# Side-chain replacements in a nanobody against a YopX domain protein

The target was a YopX protein domain-containing protein from Lachnospiraceae.

Target sequence: MKKIVITRKKKFAGAMMPYWIVYQKTKAEFMSEFGLEGDVCNMSEAGFPIARLDVEELDRIGTRIMNGQTIELELADDISGLFVSTMDGYLSNEINADEYISSEKTVVINTKGGFKDLSHPVIE

Starting nanobody sequence: QVQLVESGGGLVQAGASLRLSCAASGSVPATVPSMNGWYRQAPGKQRELVAAILSEDDETNYADSVKGRFTISRDRAKNMVYLQMNSLKPEDTAVYYCNFPYLEDLKLYGSWGQGTQVTVSS

Predicted complex (target, then binder):
Amino acid sequence: MKKIVITRKKKFAGAMMPYWIVYQKTKAEFMSEFGLEGDVCNMSEAGFPIARLDVEELDRIGTRIMNGQTIELELADDISGLFVSTMDGYLSNEINADEYISSEKTVVINTKGGFKDLSHPVIE
Amino acid sequence: QVQLVESGGGLVQAGASLRLSCAASGSVPATVPSMNGWYRQAPGKQRELVAAILSEDDETNYADSVKGRFTISRDRAKNMVYLQMNSLKPEDTAVYYCNFPYLEDLKLYGSWGQGTQVTVSS
Repeated sequence: MKKIVITRKKKFAGAMMPYWIVYQKTKAEFMSEFGLEGDVCNMSEAGFPIARLDVEELDRIGTRIMNGQTIELELADDISGLFVSTMDGYLSNEINADEYISSEKTVVINTKGGFKDLSHPVIE
Repeated sequence: QVQLVESGGGLVQAGASLRLSCAASGSVPATVPSMNGWYRQAPGKQRELVAAILSEDDETNYADSVKGRFTISRDRAKNMVYLQMNSLKPEDTAVYYCNFPYLEDLKLYGSWGQGTQVTVSS
């Protein structure tokens, strides 16, 4: 087991919404399984999600992190990929957790977009 | 559940000011994420978020079209949320709604009041 520290920056954008740190599937596997393309999916012209991801599945393959929260994750030694998903199918970039662990660096989750723009997670 | 009553709308000339009020009643557990928002809907248009204030720390955010003219605030003791609207323009004409969305058990709750009409004549 290996430990990584993850913080989600406190931001107005997306403040009420949980994020899932996904590590039990690669981003490519996750996107293929849920039929996702790009960083924004399942959206109407009005900007509302057309579909919502299965929250029970997100809980099985990842860990929730709320606005402004810092957590410590324990990862199996063979897990290296991490990304963030919302329940509406907005995805962050994927990072190599081993690089952060070897550098003793905290993973920082930010939220991009603004009040009018759809907000989405980004790992810095 | 939270019940909401908007007031303070009216017919005014361009350049005037109005102050909208939102009286909230009911309860939300203190541990759930929540915010107060002012939304507006003009005829034939979709409802848009105008201003919001977070319950946790009173951080505010505004639509670009109203930045510098509108101010959201709240009085926690009276359970009131306000929208001060300055330098009103005809394009601000809409029915204004407050909303108190909150997320509990991964379900988004919130209700809409009847709204208050703001009409700005040129």

The structures and binding effects described here, however plausible, were predicted and not measured.

## 1. Position 54

The first round replaced L with F at binder position 54 (numbered sequentially along the chain), and the variant ranked lower than the starting design, which remained the reference. In CDR2, L54 had rested against target F12 and A15. The variant could not be placed reliably, so a poor fit of the larger, rigid ring was only an inference.

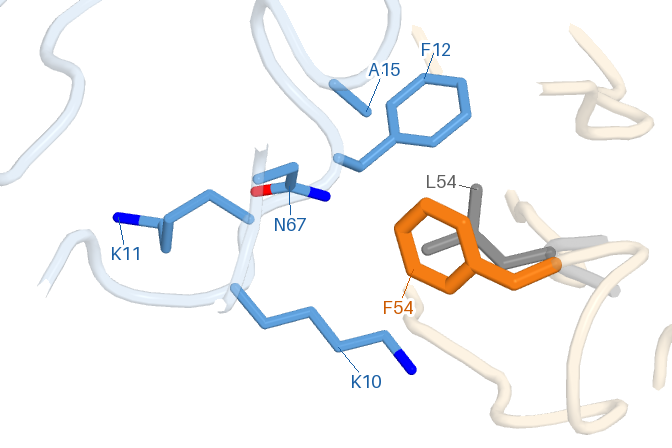
L to F at position 54, with the old side chain gray, the new one orange, and target K10, K11, F12, A15 and N67 blue. Throughout, dashed lines are the polar contacts of just the one model drawn; the discussion ignores those that don't recur across predictions.

## 2. Position 54

L to I at position 54 also ranked lower. Isoleucine kept the size and hydrophobicity of leucine but branched closer to the backbone, and the binding mode became uncertain. The surface at target F12 and A15 may have been sensitive to shape as well as bulk.

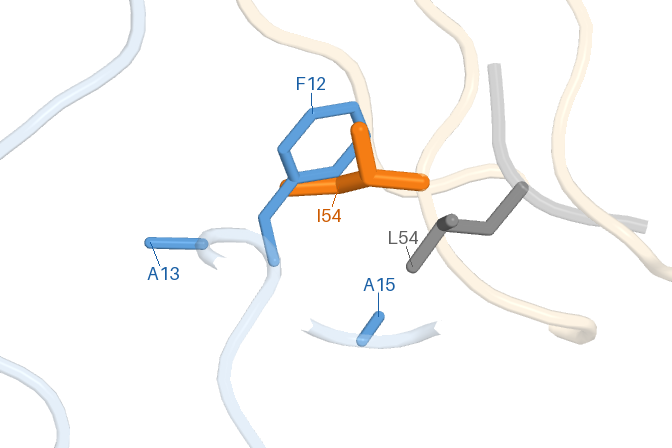
L to I at position 54, overlaid on the reference pose beside target F12, A13 and A15.

## 3. Position 54

With L to Q at position 54, the design again ranked lower. A polar amide replaced the hydrocarbon that had met target F12 and A15, and no dependable complex emerged. Leucine had now outranked aromatic, β-branched and polar alternatives, suggesting that both its shape and its nonpolar character mattered.

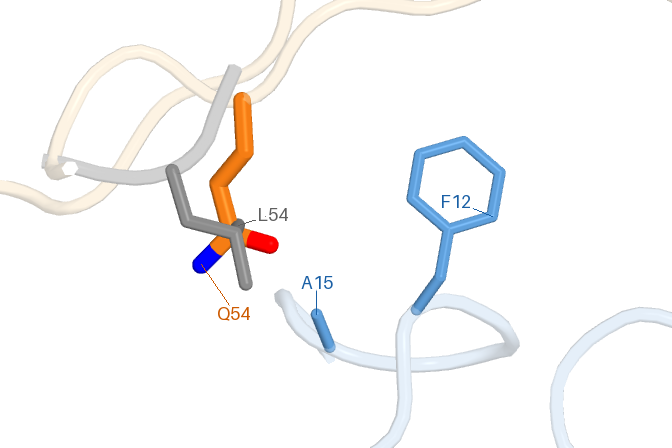
L to Q at position 54, with target F12 and A15.

## 4. Position 33

The replacement of P with G at position 33, in CDR1, lowered the ranking. Proline had lain against target M16, whereas the variant had no well-defined placement. Glycine removed a nonpolar ring and freed the backbone, and either effect could have been responsible.

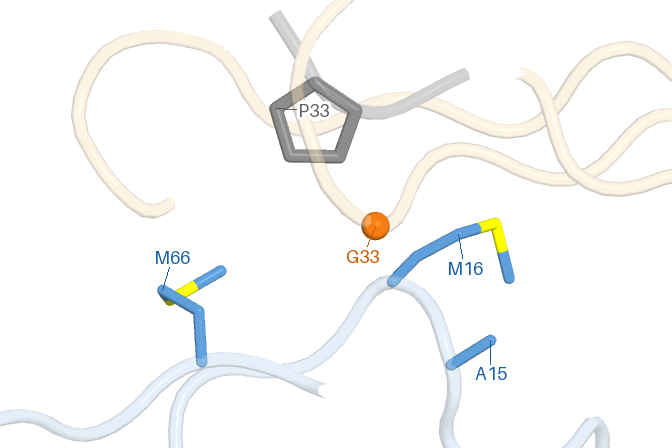
P to G at position 33, with target A15, M16 and M66.

## 5. Positions 52, 59 and 103

A to L at position 52, E to R at position 59 and L to P at position 103 together ranked lower. Binder A52 had touched target F12 and F115, E59 had met target F12, and L103 in CDR3 had met target P18. Added bulk, reversed charge and a constrained backbone were all possible causes, but the modelled complex was too uncertain to separate them.

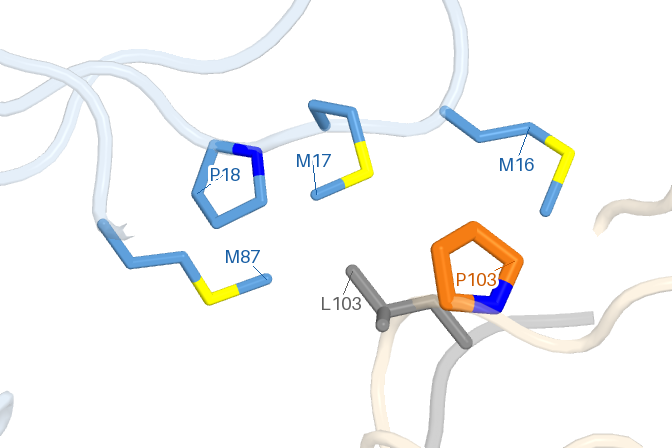
L to P at position 103, overlaid on the reference pose near target M16, M17, P18 and M87.

## 6. Positions 34, 57 and 106

This round combined S to N at position 34, D to Y at position 57 and L to V at position 106, and it ranked below the reference. Binder S34 had only grazed target M16, but D57 had formed a salt bridge with target K10, and L106 had reached target W20, V55 and R64. The new contacts could not be established, although tyrosine lacked the charge for that bridge and valine had less reach.

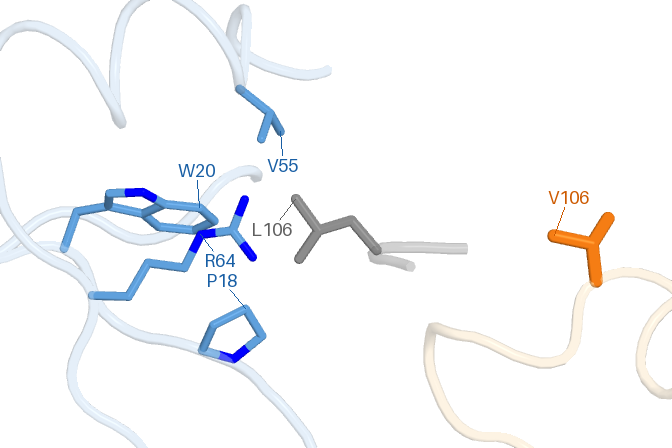
L to V at position 106, overlaid on the reference pose among target P18, W20, V55 and R64.

## 7. Positions 34, 57 and 103

S to V at position 34, D to Y at position 57 and L to I at position 103 likewise ranked lower. The original residues had faced target M16, K10 and P18, respectively, and the variant found no convincing orientation. Loss of the acidic partner for target K10 was shared with round 6, which made it a suspect, though it was never tested alone.

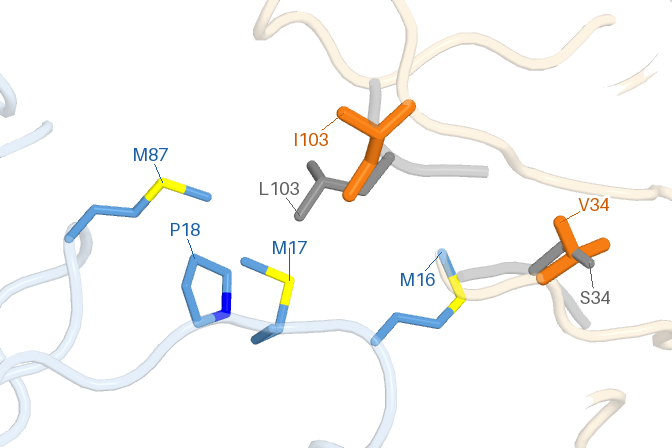
L to I at position 103 and S to V at position 34, overlaid on the reference pose with target M16, M17, P18 and M87.

## 8. Positions 33, 35 and 107

A variant with P to K at position 33, M to R at position 35 and K to R at position 107 ranked lower. Binder P33 and M35 had both leaned on target M16, while K107 had no lasting partner. Positive charges plausibly suited that nonpolar methionine poorly, but no trustworthy structure was available to show it.

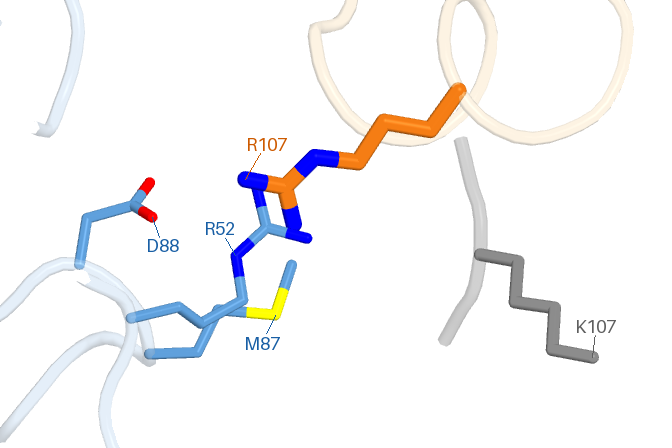
K to R at position 107, overlaid on the reference pose with target R52, M87 and D88.

## 9. Positions 59, 103 and 104

E to D at position 59, L to Y at position 103 and E to L at position 104 ranked higher, and all three passed into the new reference. Where L103 had met target P18, Y103 lay against target M16, F48 and M87 and hydrogen-bonded to the backbone of target P49. Binder D59 kept the contact with target F12, and position 104 had no stable partner before or after.

Elsewhere, binder M35 gained contact with target F48, and framework Y39 settled against target A46, hydrogen-bonding to its backbone. Tyrosine, offering both a broad ring and a hydroxyl, gave the most visible explanation, but its contribution was not isolated.

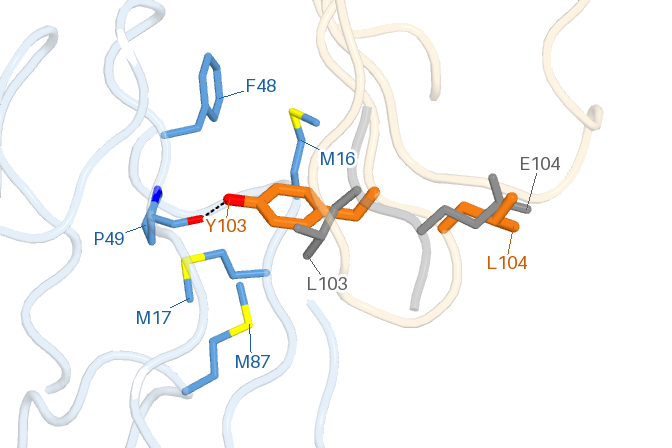
L to Y at position 103 and E to L at position 104, with the old binder overlaid on the new pose near target M16, M17, F48, P49 and M87.

## 10. Position 35

M to L at position 35 ranked far lower than the new reference. Binder M35 had adjoined target F48, and with leucine the binding mode was unresolved. Since both side chains are hydrophobic, the longer, unbranched methionine probably fitted in a way that leucine could not.

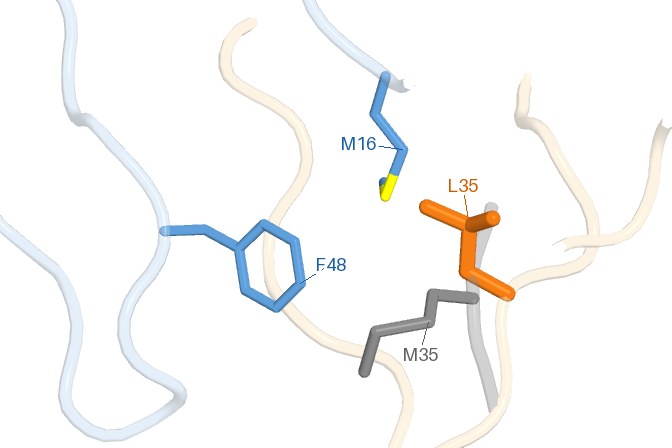
M to L at position 35, overlaid on the reference pose beside target M16 and F48.

## 11. Position 110

G to N at position 110 ranked far higher and was carried forward into the reference. Glycine had made no persistent contact, and asparagine only brushed target F48, so the contacts did not explain so large a gain. Replacing a flexible glycine may have steadied CDR3.

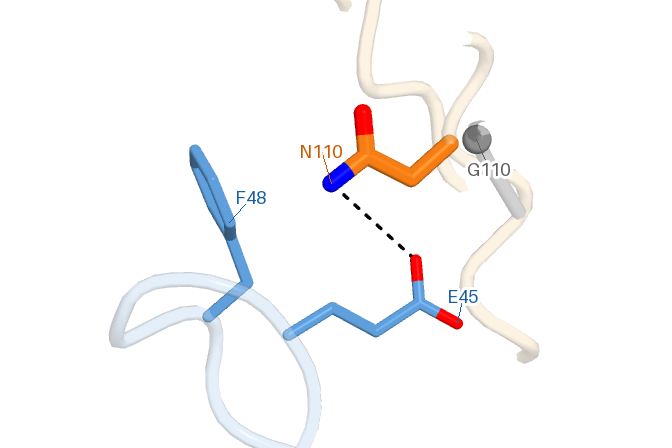
G to N at position 110, with target E45 and F48.

## 12. Positions 33, 34 and 61

After P to L at position 33, S to V at position 34 and N to M at position 61, the design ranked far lower. The nanobody sat differently, and neither replaced CDR1 residue kept its contact with target M16. Binder N61 had touched target F12 and F115, whereas M61 lay along target K10, K11 and F12. These new contacts apparently did not compensate for the altered arrangement.

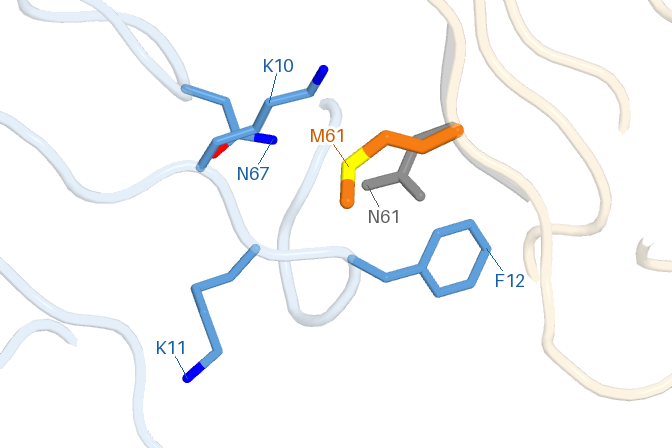
N to M at position 61, with the old binder overlaid on the new pose near target K10, K11, F12 and N67.

## 13. Positions 54, 103 and 110

L to F at position 54, Y to S at position 103 and N to I at position 110 ranked far below the reference. There, Y103 had contacted target M16, M17 and M87 and bonded to the backbone of target P49, a span that serine was unlikely to cover. The variant could not be positioned with any certainty, and blame could not be assigned, because it also gave up N110 and included F54, already unfavorable alone.

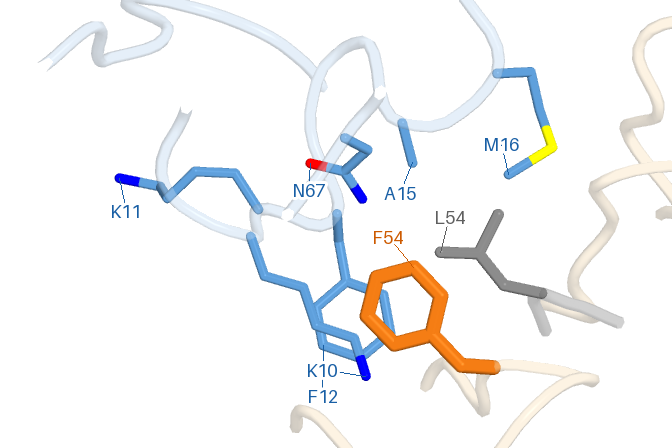
L to F at position 54, with target K10, K11, F12, A15, M16 and N67.

## 14. Positions 33, 101 and 103

The combination of P to I at position 33, P to L at position 101 and Y to L at position 103 ranked far lower. All three new side chains still touched target M16. However, position 101 lost target F48, position 103 lost target M17, M87 and the hydrogen bond to P49, and framework A63 parted from target F115. Hydrophobic contact with M16 alone thus seemed insufficient.

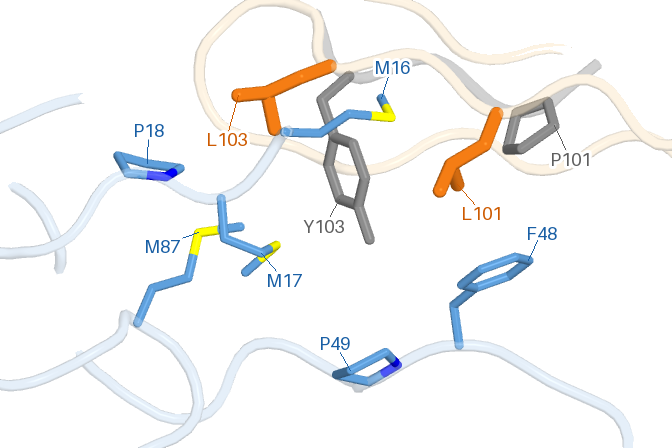
Y to L at position 103 and P to L at position 101, with target M16, M17, P18, F48, P49 and M87.

## 15. Positions 33, 59 and 110

P to K at position 33, D to E at position 59 and N to T at position 110 gave a lower ranking. Lysine only skimmed target M16, where proline had rested, and threonine lost the light contact with target F48. Either acid at position 59 met target F12, so the visible losses lay at the other two sites, although the cause was not isolated.

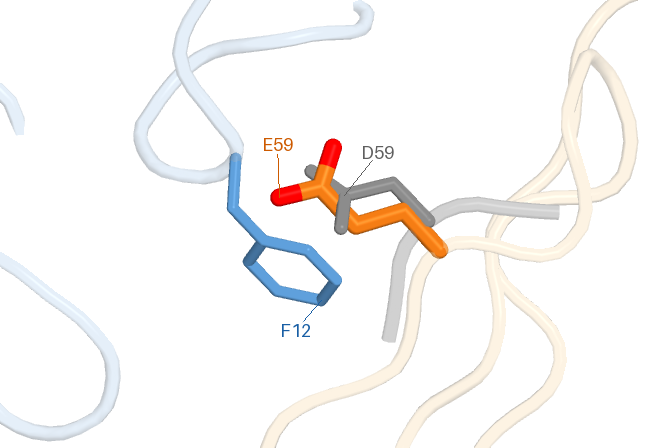
D to E at position 59, with target F12.

## 16. Position 35

M to Y at position 35 ranked lower. Tyrosine kept methionine's contacts with target M16 and F48, added target F12, A15 and F115, and hydrogen-bonded to the target backbone at F12, G14 and A15. Meanwhile, binder N61 and A63 both lost target F115. The larger ring may have enriched its own surroundings at the expense of the wider fit.

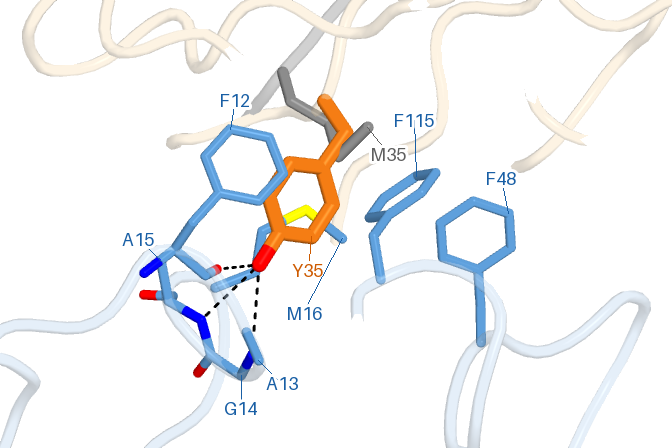
M to Y at position 35, with target F12, A13, G14, A15, M16, F48 and F115.

## 17. Positions 60, 108 and 110

With T to I at position 60, L to M at position 108 and N to F at position 110, the variant ranked far lower. Binder L108 had nestled against target F48 and I50, while T60 and N110 had lightly touched target F12 and F48, respectively. Crowding near F48 was conceivable, but the variant's placement was too doubtful to tell.

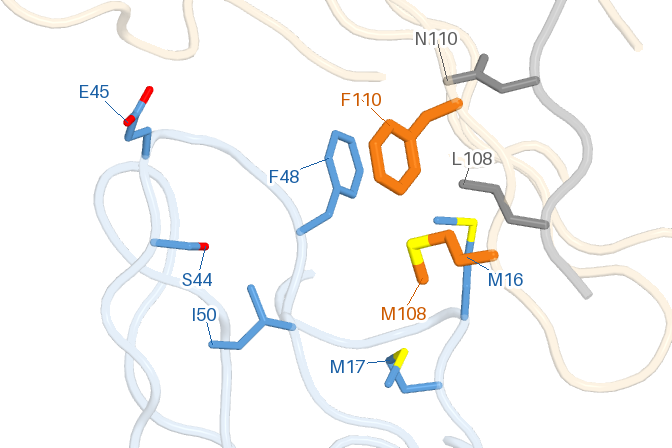
L to M at position 108 and N to F at position 110, with target M16, M17, S44, E45, F48 and I50.

## What the predictions favored

The best design was the reference set in round 11. It carried E to D at position 59, L to Y at position 103, E to L at position 104 and G to N at position 110. It ranked far higher than the start, and its interface was predicted with moderate confidence.

Final sequence: QVQLVESGGGLVQAGASLRLSCAASGSVPATVPSMNGWYRQAPGKQRELVAAILSEDDDTNYADSVKGRFTISRDRAKNMVYLQMNSLKPEDTAVYYCNFPYYLDLKLYNSWGQGTQVTVSS

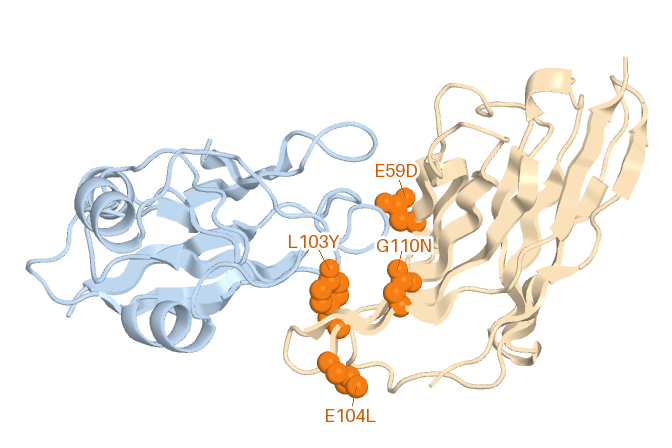
The whole final complex, with the target pale blue, the binder pale orange and the side chains that differ from the start as orange spheres.

The predictions favored closely fitted, largely nonpolar coverage of the target's loops. Around target M16 and F48, this meant compact prolines at binder positions 33 and 101, a flexible methionine at 35, leucine at 108, and a tyrosine at 103 able to bond to the target backbone. Around target F12 and F115, leucine was preferred at binder position 54, accompanied by L49, A52, D59, N61 and A63.

Acidic binder D57 paired with target K10, aliphatic L106 covered target P18, W20 and V55, and aromatic framework residues Y39 and W112 met target A46, though none was tested alone. Asparagine was strongly favored over glycine at binder position 110 despite minimal contact.

The single replacements to avoid were F, I or Q at position 54, L or Y at position 35, and G at position 33. Combinations that placed positive charge beside target M16, or removed binder D57 or Y103, also ranked lower. Neither greater hydrophobicity nor additional contacts guaranteed better predicted binding.